Student: What sort of surface does the binder have to cover? The target is a GNAT family acetyltransferase from Parabasalia, possibly a single domain, with this sequence: MVSINRWSLDDIWHYSRVNIDPWTETYSIPFYMYYTILWPELAWTTRNNDGNIVGYIIGQADTSTKGEEKGHVTAVTIAEDNRRTGLATLLMGLLEKASDEYFKAQFVDLFVRPTNHSAQTMYNKMGYTLYRTIINYYATLNEDGYDMRKSMPRDDKKKFMIPLPRPVTADELDWKIKH
The starting minibinder is: MSDDILKKLRKQLAKALKESKGSPDSRWDLLLVFLRFLEDNRDLSREEVKELFKIYMEFFMGGGDDDGEDAWERFFQ

In silico complex, binder last:
Amino acid sequence: MVSINRWSLDDIWHYSRVNIDPWTETYSIPFYMYYTILWPELAWTTRNNDGNIVGYIIGQADTSTKGEEKGHVTAVTIAEDNRRTGLATLLMGLLEKASDEYFKAQFVDLFVRPTNHSAQTMYNKMGYTLYRTIINYYATLNEDGYDMRKSMPRDDKKKFMIPLPRPVTADELDWKIKH
Amino acid sequence: MSDDILKKLRKQLAKALKESKGSPDSRWDLLLVFLRFLEDNRDLSREEVKELFKIYMEFFMGGGDDDGEDAWERFFQ
């Protein structure tokens, strides 16, 4: 049994309990603070019966270009014990709904490692598809990134999901996200 | 936004850092000052909050003596 809540200062302070997996990235306190202050509509936690955070999502939105409004999944993570329970799908759905309702998003995108096949499969099942490759996005490991997109209902012809075969560099991205 | 608001935040963060004097809790004190400042200034736009957050990052990363734009760029690079 889990509950869904907005981020709190206590959540930011105790975030390490969610990222105990050596393969899951833990971000700095300012990172979490920046996104939860600026886009609280896109930020959610889940808690177990003991009150511990077992998953979270944070995101951002860009409404600076009319007709190209968009949301972005900045981070989504589920504690290992709670995976395969549909929590990631639930958190992603909350962000997608808020992106549409509050920011009038045409699409939501995210970045994933090409070698992370399980995450790619999960995002595919949620309606995300590969849009383009980002050259050396994960620079610490000299690894490219996949930019995956899902159109929101207002992009009814799915024009923002038409793949771009030309890879791009990180400098060409609209989203500046630190790994 | 006015230079007075920026200067006011810098003064509050500098005071908090001085009072913490290398305490492990200095980051928590800086966070609380910043959040209180946002509460006291509720009518700010998202872009204005981003400008104030750059100032906070100067103090978080370098104790208020670093160029905030450099700290900001490192954080988001």

Tutor: It is a largely hydrophobic, helical patch, including the target's L9, W13, P30, M33, I37 and L38, edged by loops carrying W39 and E41. Every structure and outcome here is computed, so each verdict reflects a predicted interface rather than an experiment. The starting binder has no reliable placement, so its contacts are unknown.

Student: The first mutant combines R46→V and F60→W in the binder's third helix. How does it fare?

Tutor: It scores below the starting design. Its placement is uncertain too, and neither edit can be blamed separately.

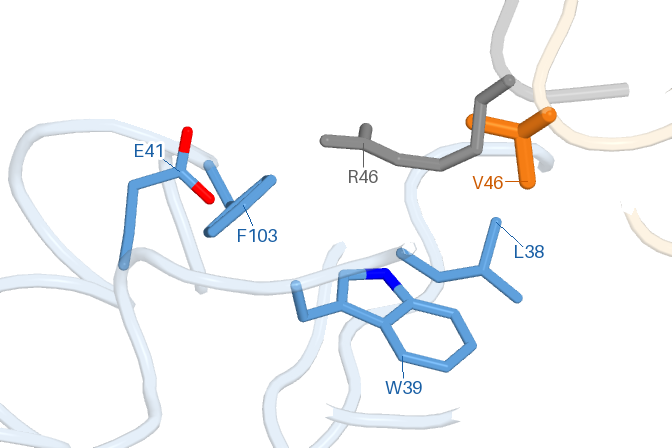
R46→V near the target's L38, W39, E41 and F103, with the old side chain gray, the new one orange and target residues blue. Each close-up shows one of several predicted models, with close polar atoms joined by dashes; the description keeps to bonds found in a majority of the models.

Student: What about R46→E alone, reversing the charge?

Tutor: That also scores below the start. Arginine seems preferable here, though without a dependable pose I cannot say why.

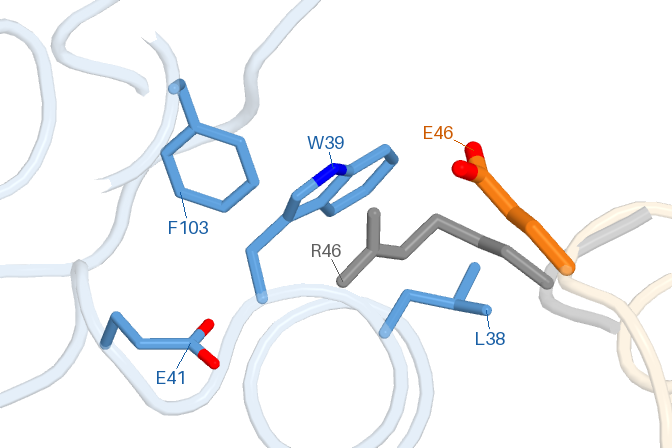
R46→E with the target's L38, W39, E41 and F103.

Student: And a small, neutral side chain, R46→T?

Tutor: Again below the start, and still unplaced. Avoiding a negative charge is apparently not enough to replace arginine.

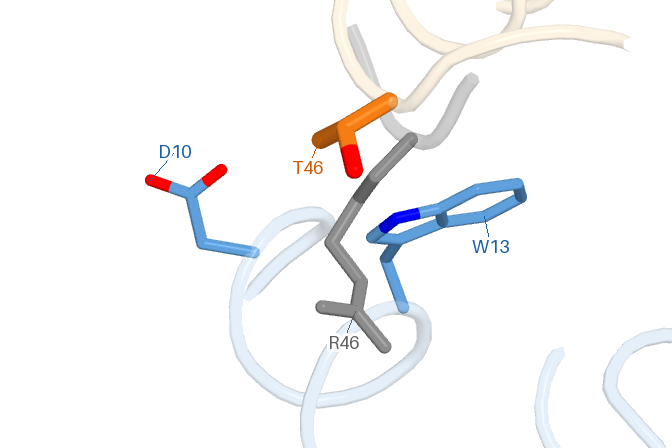
R46→T with the target's D10 and W13, the old binder overlaid on the new pose.

Student: In the fourth helix, F75→L trades a ring for a branched hydrophobic group. What happens?

Tutor: It comes out about level with the start and is not kept. The binder's position remains unresolved.

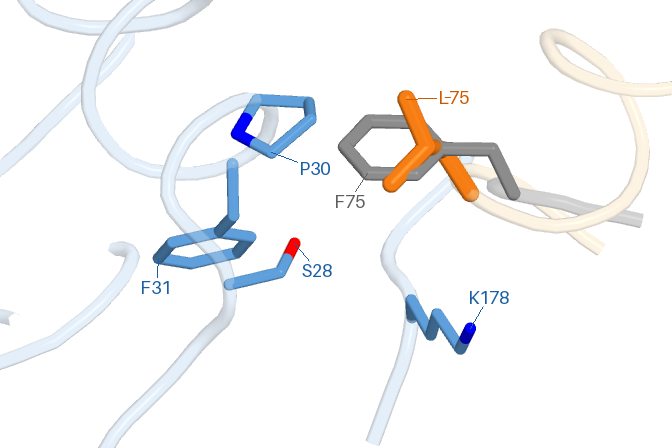
F75→L with the target's S28, P30, F31 and K178.

Student: Suppose two rings each gain a hydroxyl, through F60→Y and F76→Y?

Tutor: The mutant scores below the start. There are no trustworthy contacts to show whether either hydroxyl is responsible.

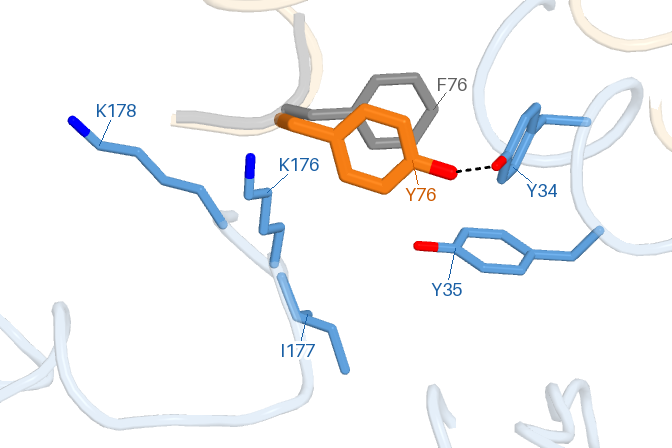
F76→Y with the target's Y34, Y35, K176, I177 and K178.

Student: How about Y56→R in the third helix, together with F75→I?

Tutor: This pair scores below the start as well. It removes two aromatic rings, but the uncertain pose leaves the cause open.

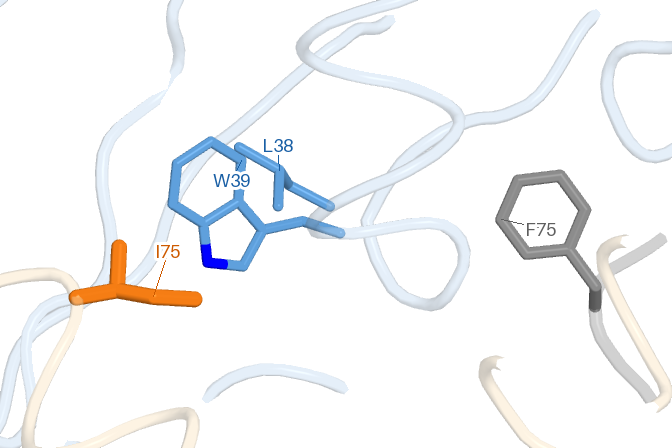
F75→I with the target's L38 and W39, the old binder overlaid on the new pose.

Student: What comes of F53→I, also in the third helix, with F75→R?

Tutor: It scores below the start, again without a settled placement to explain the result.

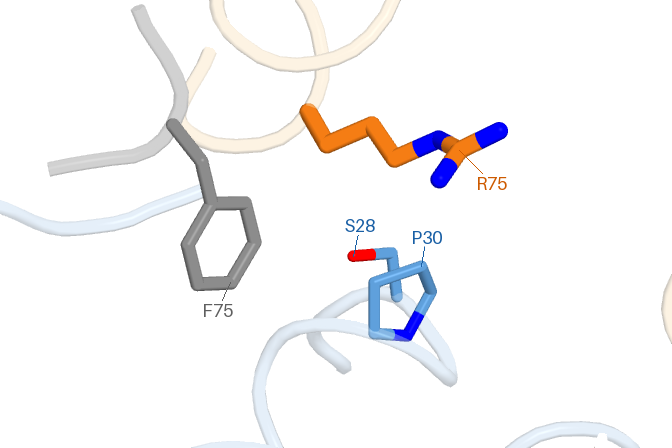
F75→R with the target's S28 and P30, the old binder overlaid on the new pose.

Student: E19→D in the first helix and W72→F in the fourth both shrink a side chain while keeping its character. Does that matter?

Tutor: Hardly. The mutant is roughly level and its pose stays doubtful, so the starting sequence remains the best design so far.

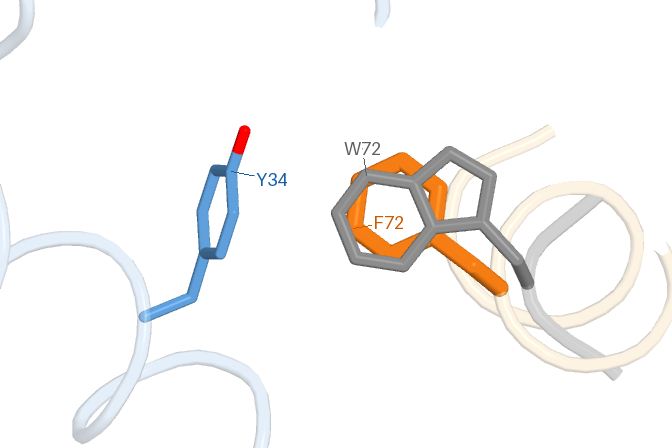
W72→F with the target's Y34.

Student: What about V49→K and Y56→W, both in the third helix?

Tutor: This mutant scores far above the start and becomes the best design so far, with a credible pose. The binder's K49 lies against the target's I37, while its W56 covers the target's I29, P30 and M33. Tryptophan's broad ring plausibly suits that hydrophobic patch, and lysine's carbon chain can pack while its charge stays exposed. Both edits carry forward and share the credit.

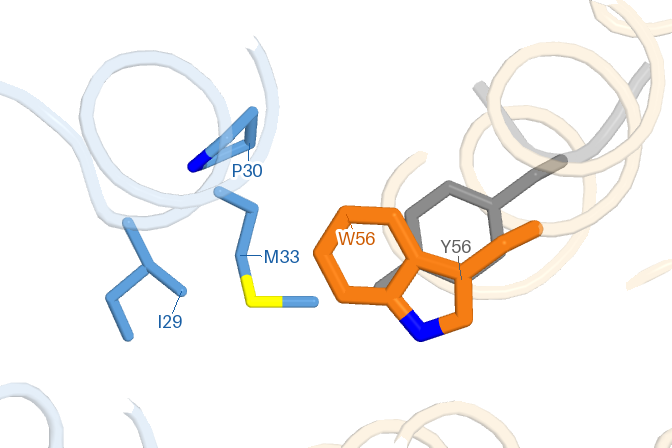
Y56→W with the target's I29, P30 and M33.

Student: In that design, the binder's R46 forms a salt bridge with the target's E41, hydrogen-bonds to its L38 backbone and rests against its L38, W39 and F103. What does R46→M do?

Tutor: It scores below the best design so far. Methionine still touches the target's L38 and W39, but loses F103 and both polar interactions. Some second-helix contacts also rearrange. The likely lesson is that this site needs both reach and a positively charged hydrogen-bond donor, which valine, glutamate and threonine also fail to supply.

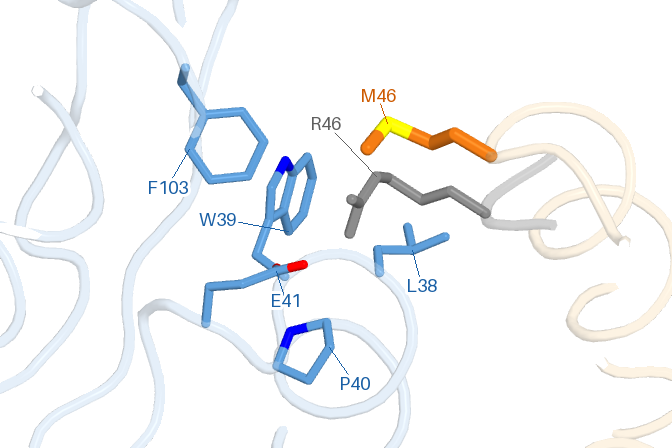
R46→M with the target's L38, W39, P40, E41 and F103.

Student: The binder's L35, in the second helix, touches the target's L9 and M33. What if it grows, with L35→W?

Tutor: The result scores far above the best design so far and takes its place. Tryptophan keeps both partners and adds the target's S8 and I12, probably filling space that leucine leaves open. The binder's R27 gains the target's W13, and its W28 and L31 gain L9, while W28 leaves S16, R17 and I29. Those same shifts accompany R46→M, so the larger ring is the better explanation.

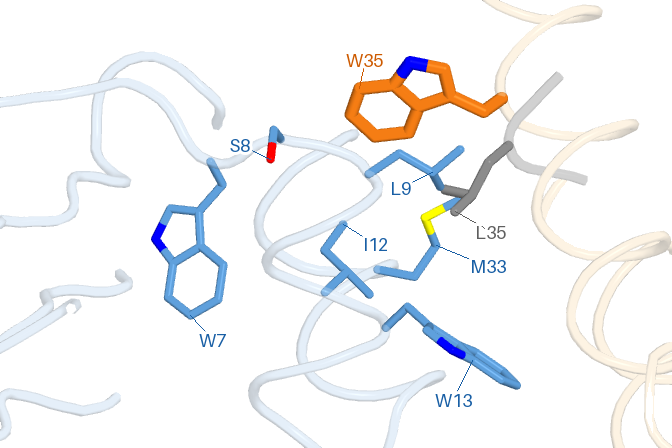
L35→W with the target's W7, S8, L9, I12, W13 and M33.

Student: Now take L31→A with F75→K. The binder's L31, in the second helix, meets the target's L9, W13, I29 and M33. Its F75 lies against the target's P30, F31, Y34 and K178, with a backbone hydrogen bond to K178.

Tutor: Together they score above the best design so far, and both are kept. Alanine retains only the target's L9 and W13, and lysine has no lasting contact. The binder shifts, however, bringing its W35 onto the target's I37 and its F60 onto W13. Shedding bulk may let the helices seat better, though neither edit is tested alone.

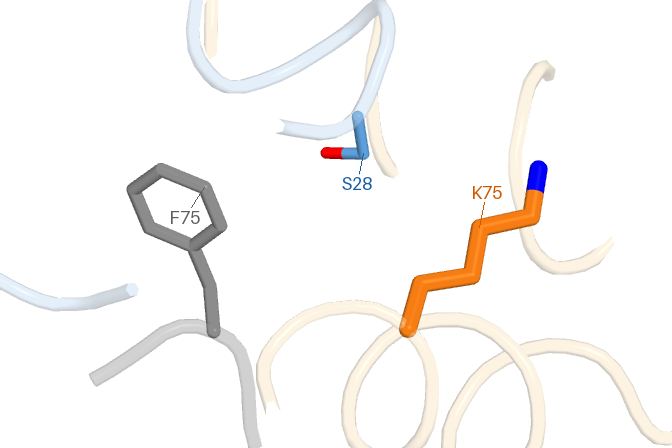
F75→K with the target's S28, the old binder overlaid on the new pose.

Student: What about K11→R with F34→L? The binder's K11, in the first helix, has no stable partner, while its F34, in the second, rests on the target's M33 and I37.

Tutor: That scores below the best design so far. R11 stays out of contact and L34 keeps both partners, but the pose moves. Although the binder's A31 gains the target's M33, its K49 loses a hydrogen bond to the I37 backbone, F53 leaves I37, and F60 leaves W13. The ring at 34 may help position the binder, but the accompanying edit prevents certainty.

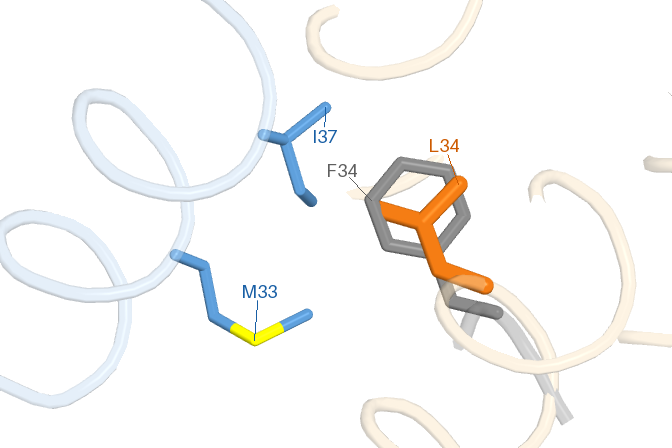
F34→L with the target's M33 and I37.

Student: The binder's K21 sits in a loop, without consistent target contact. Does K21→N change anything?

Tutor: It scores about level and is set aside. The pose shifts, but asparagine finds no partner either, which probably explains the indifference.

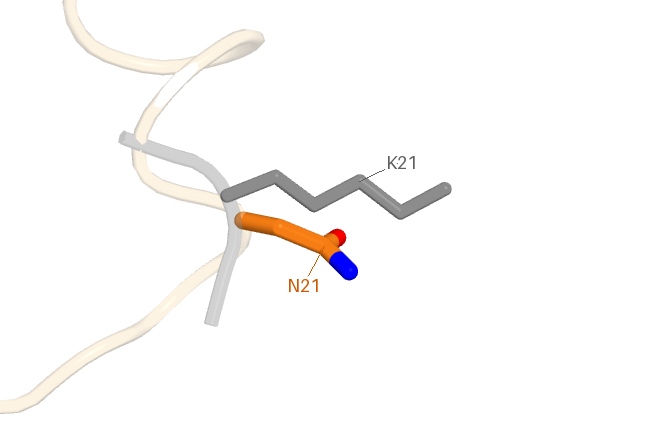
K21→N, with no target residue near enough to draw.

Student: The binder's E73, in the fourth helix, also lacks a regular partner. What about E73→L?

Tutor: The best design so far stays, since this mutant roughly ties with it. Despite a shifted pose, leucine makes no persistent contact, so its hydrophobic surface presumably has nothing to contribute.

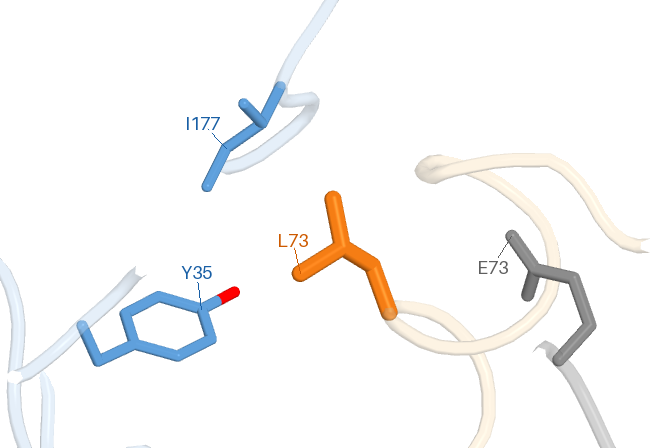
E73→L with the target's Y35 and I177, the old binder overlaid on the new pose.

Student: The binder's F60 touches the target's W13, I29 and P30. How does F60→Y do on its own?

Tutor: It is about level and does not carry forward. The binder moves, and tyrosine keeps the target's I29 and P30 while losing W13. In this design, the hydroxyl seems tolerated and that particular contact dispensable.

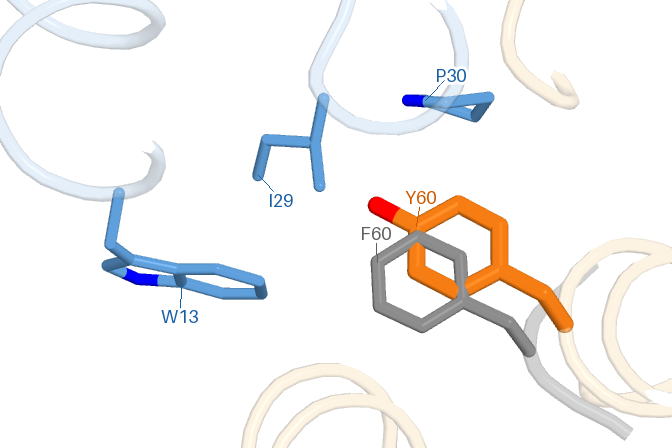
F60→Y with the target's W13, I29 and P30.

Student: And F34→M with M61→Y? The binder's F34 contacts the target's M33 and I37, while its M61, in the third helix, only grazes the target's P30.

Tutor: This mutant scores below the best design so far. Y61 packs against the target's P30, but M34 keeps only M33. As the pose shifts, the binder's W28 gains the target's I12, and A31 trades L9 for M33. The binder's F53 again leaves the target's I37, and K49 swaps its hydrogen bond there for simple packing. Both replacements of F34 thus coincide with the same losses at I37, suggesting that the ring matters, although neither isolates it.

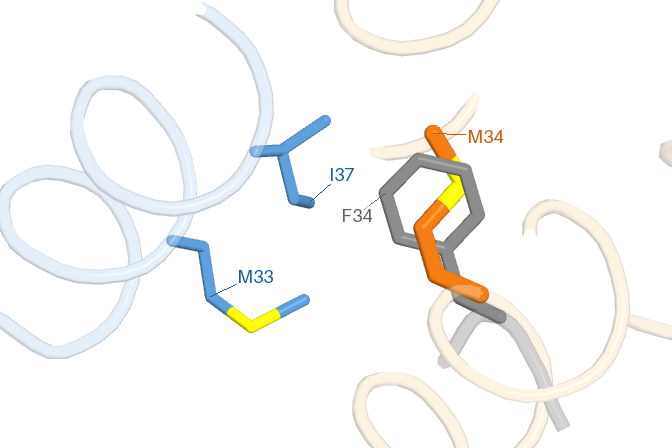
F34→M with the target's M33 and I37.

Student: Which design is best overall?

Tutor: The one carrying L31→A, L35→W, V49→K, Y56→W and F75→K. It scores far above the start and has a confidently predicted interface. Its sequence is: MSDDILKKLRKQLAKALKESKGSPDSRWDLALVFWRFLEDNRDLSREEKKELFKIWMEFFMGGGDDDGEDAWERKFQ

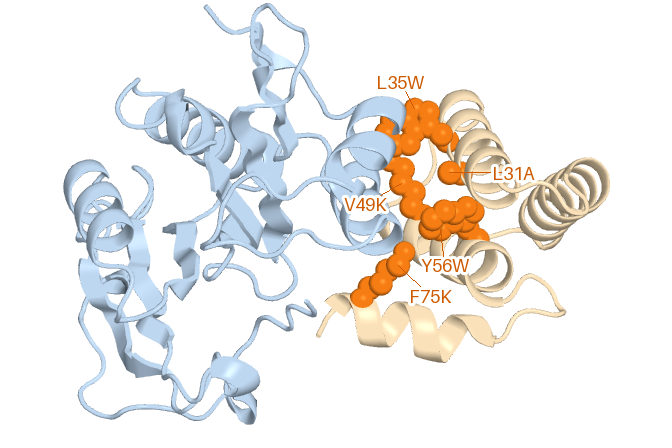
The final complex, with the target pale blue, the binder pale orange and side chains that differ from the start as orange spheres.

Student: So what does this target want from a binder?

Tutor: The predictions favor two helices presenting broad hydrophobic side chains. On the binder's second helix, tryptophan at 35 spans the target's S8, L9, I12, M33 and I37, with W28 and a small A31 over the target's L9 and W13, and F34 over its M33 and I37. On the third helix, F53, W56 and phenylalanine or tyrosine at 60 surround the target's P30.

At the edge, they favor long, positively charged residues: the binder's R46 for the target's E41 and L38 backbone, and its K49 for the I37 backbone. The evidence is clearest for W35 and R46, since the other retained edits come in pairs.

The predictions argue against replacing the binder's R46 and, more tentatively, against removing its ring at 34. They show no gain from the edits at the noncontacting positions 21 and 73, and no need to preserve every contact, as the pair at 31 and 75 illustrates.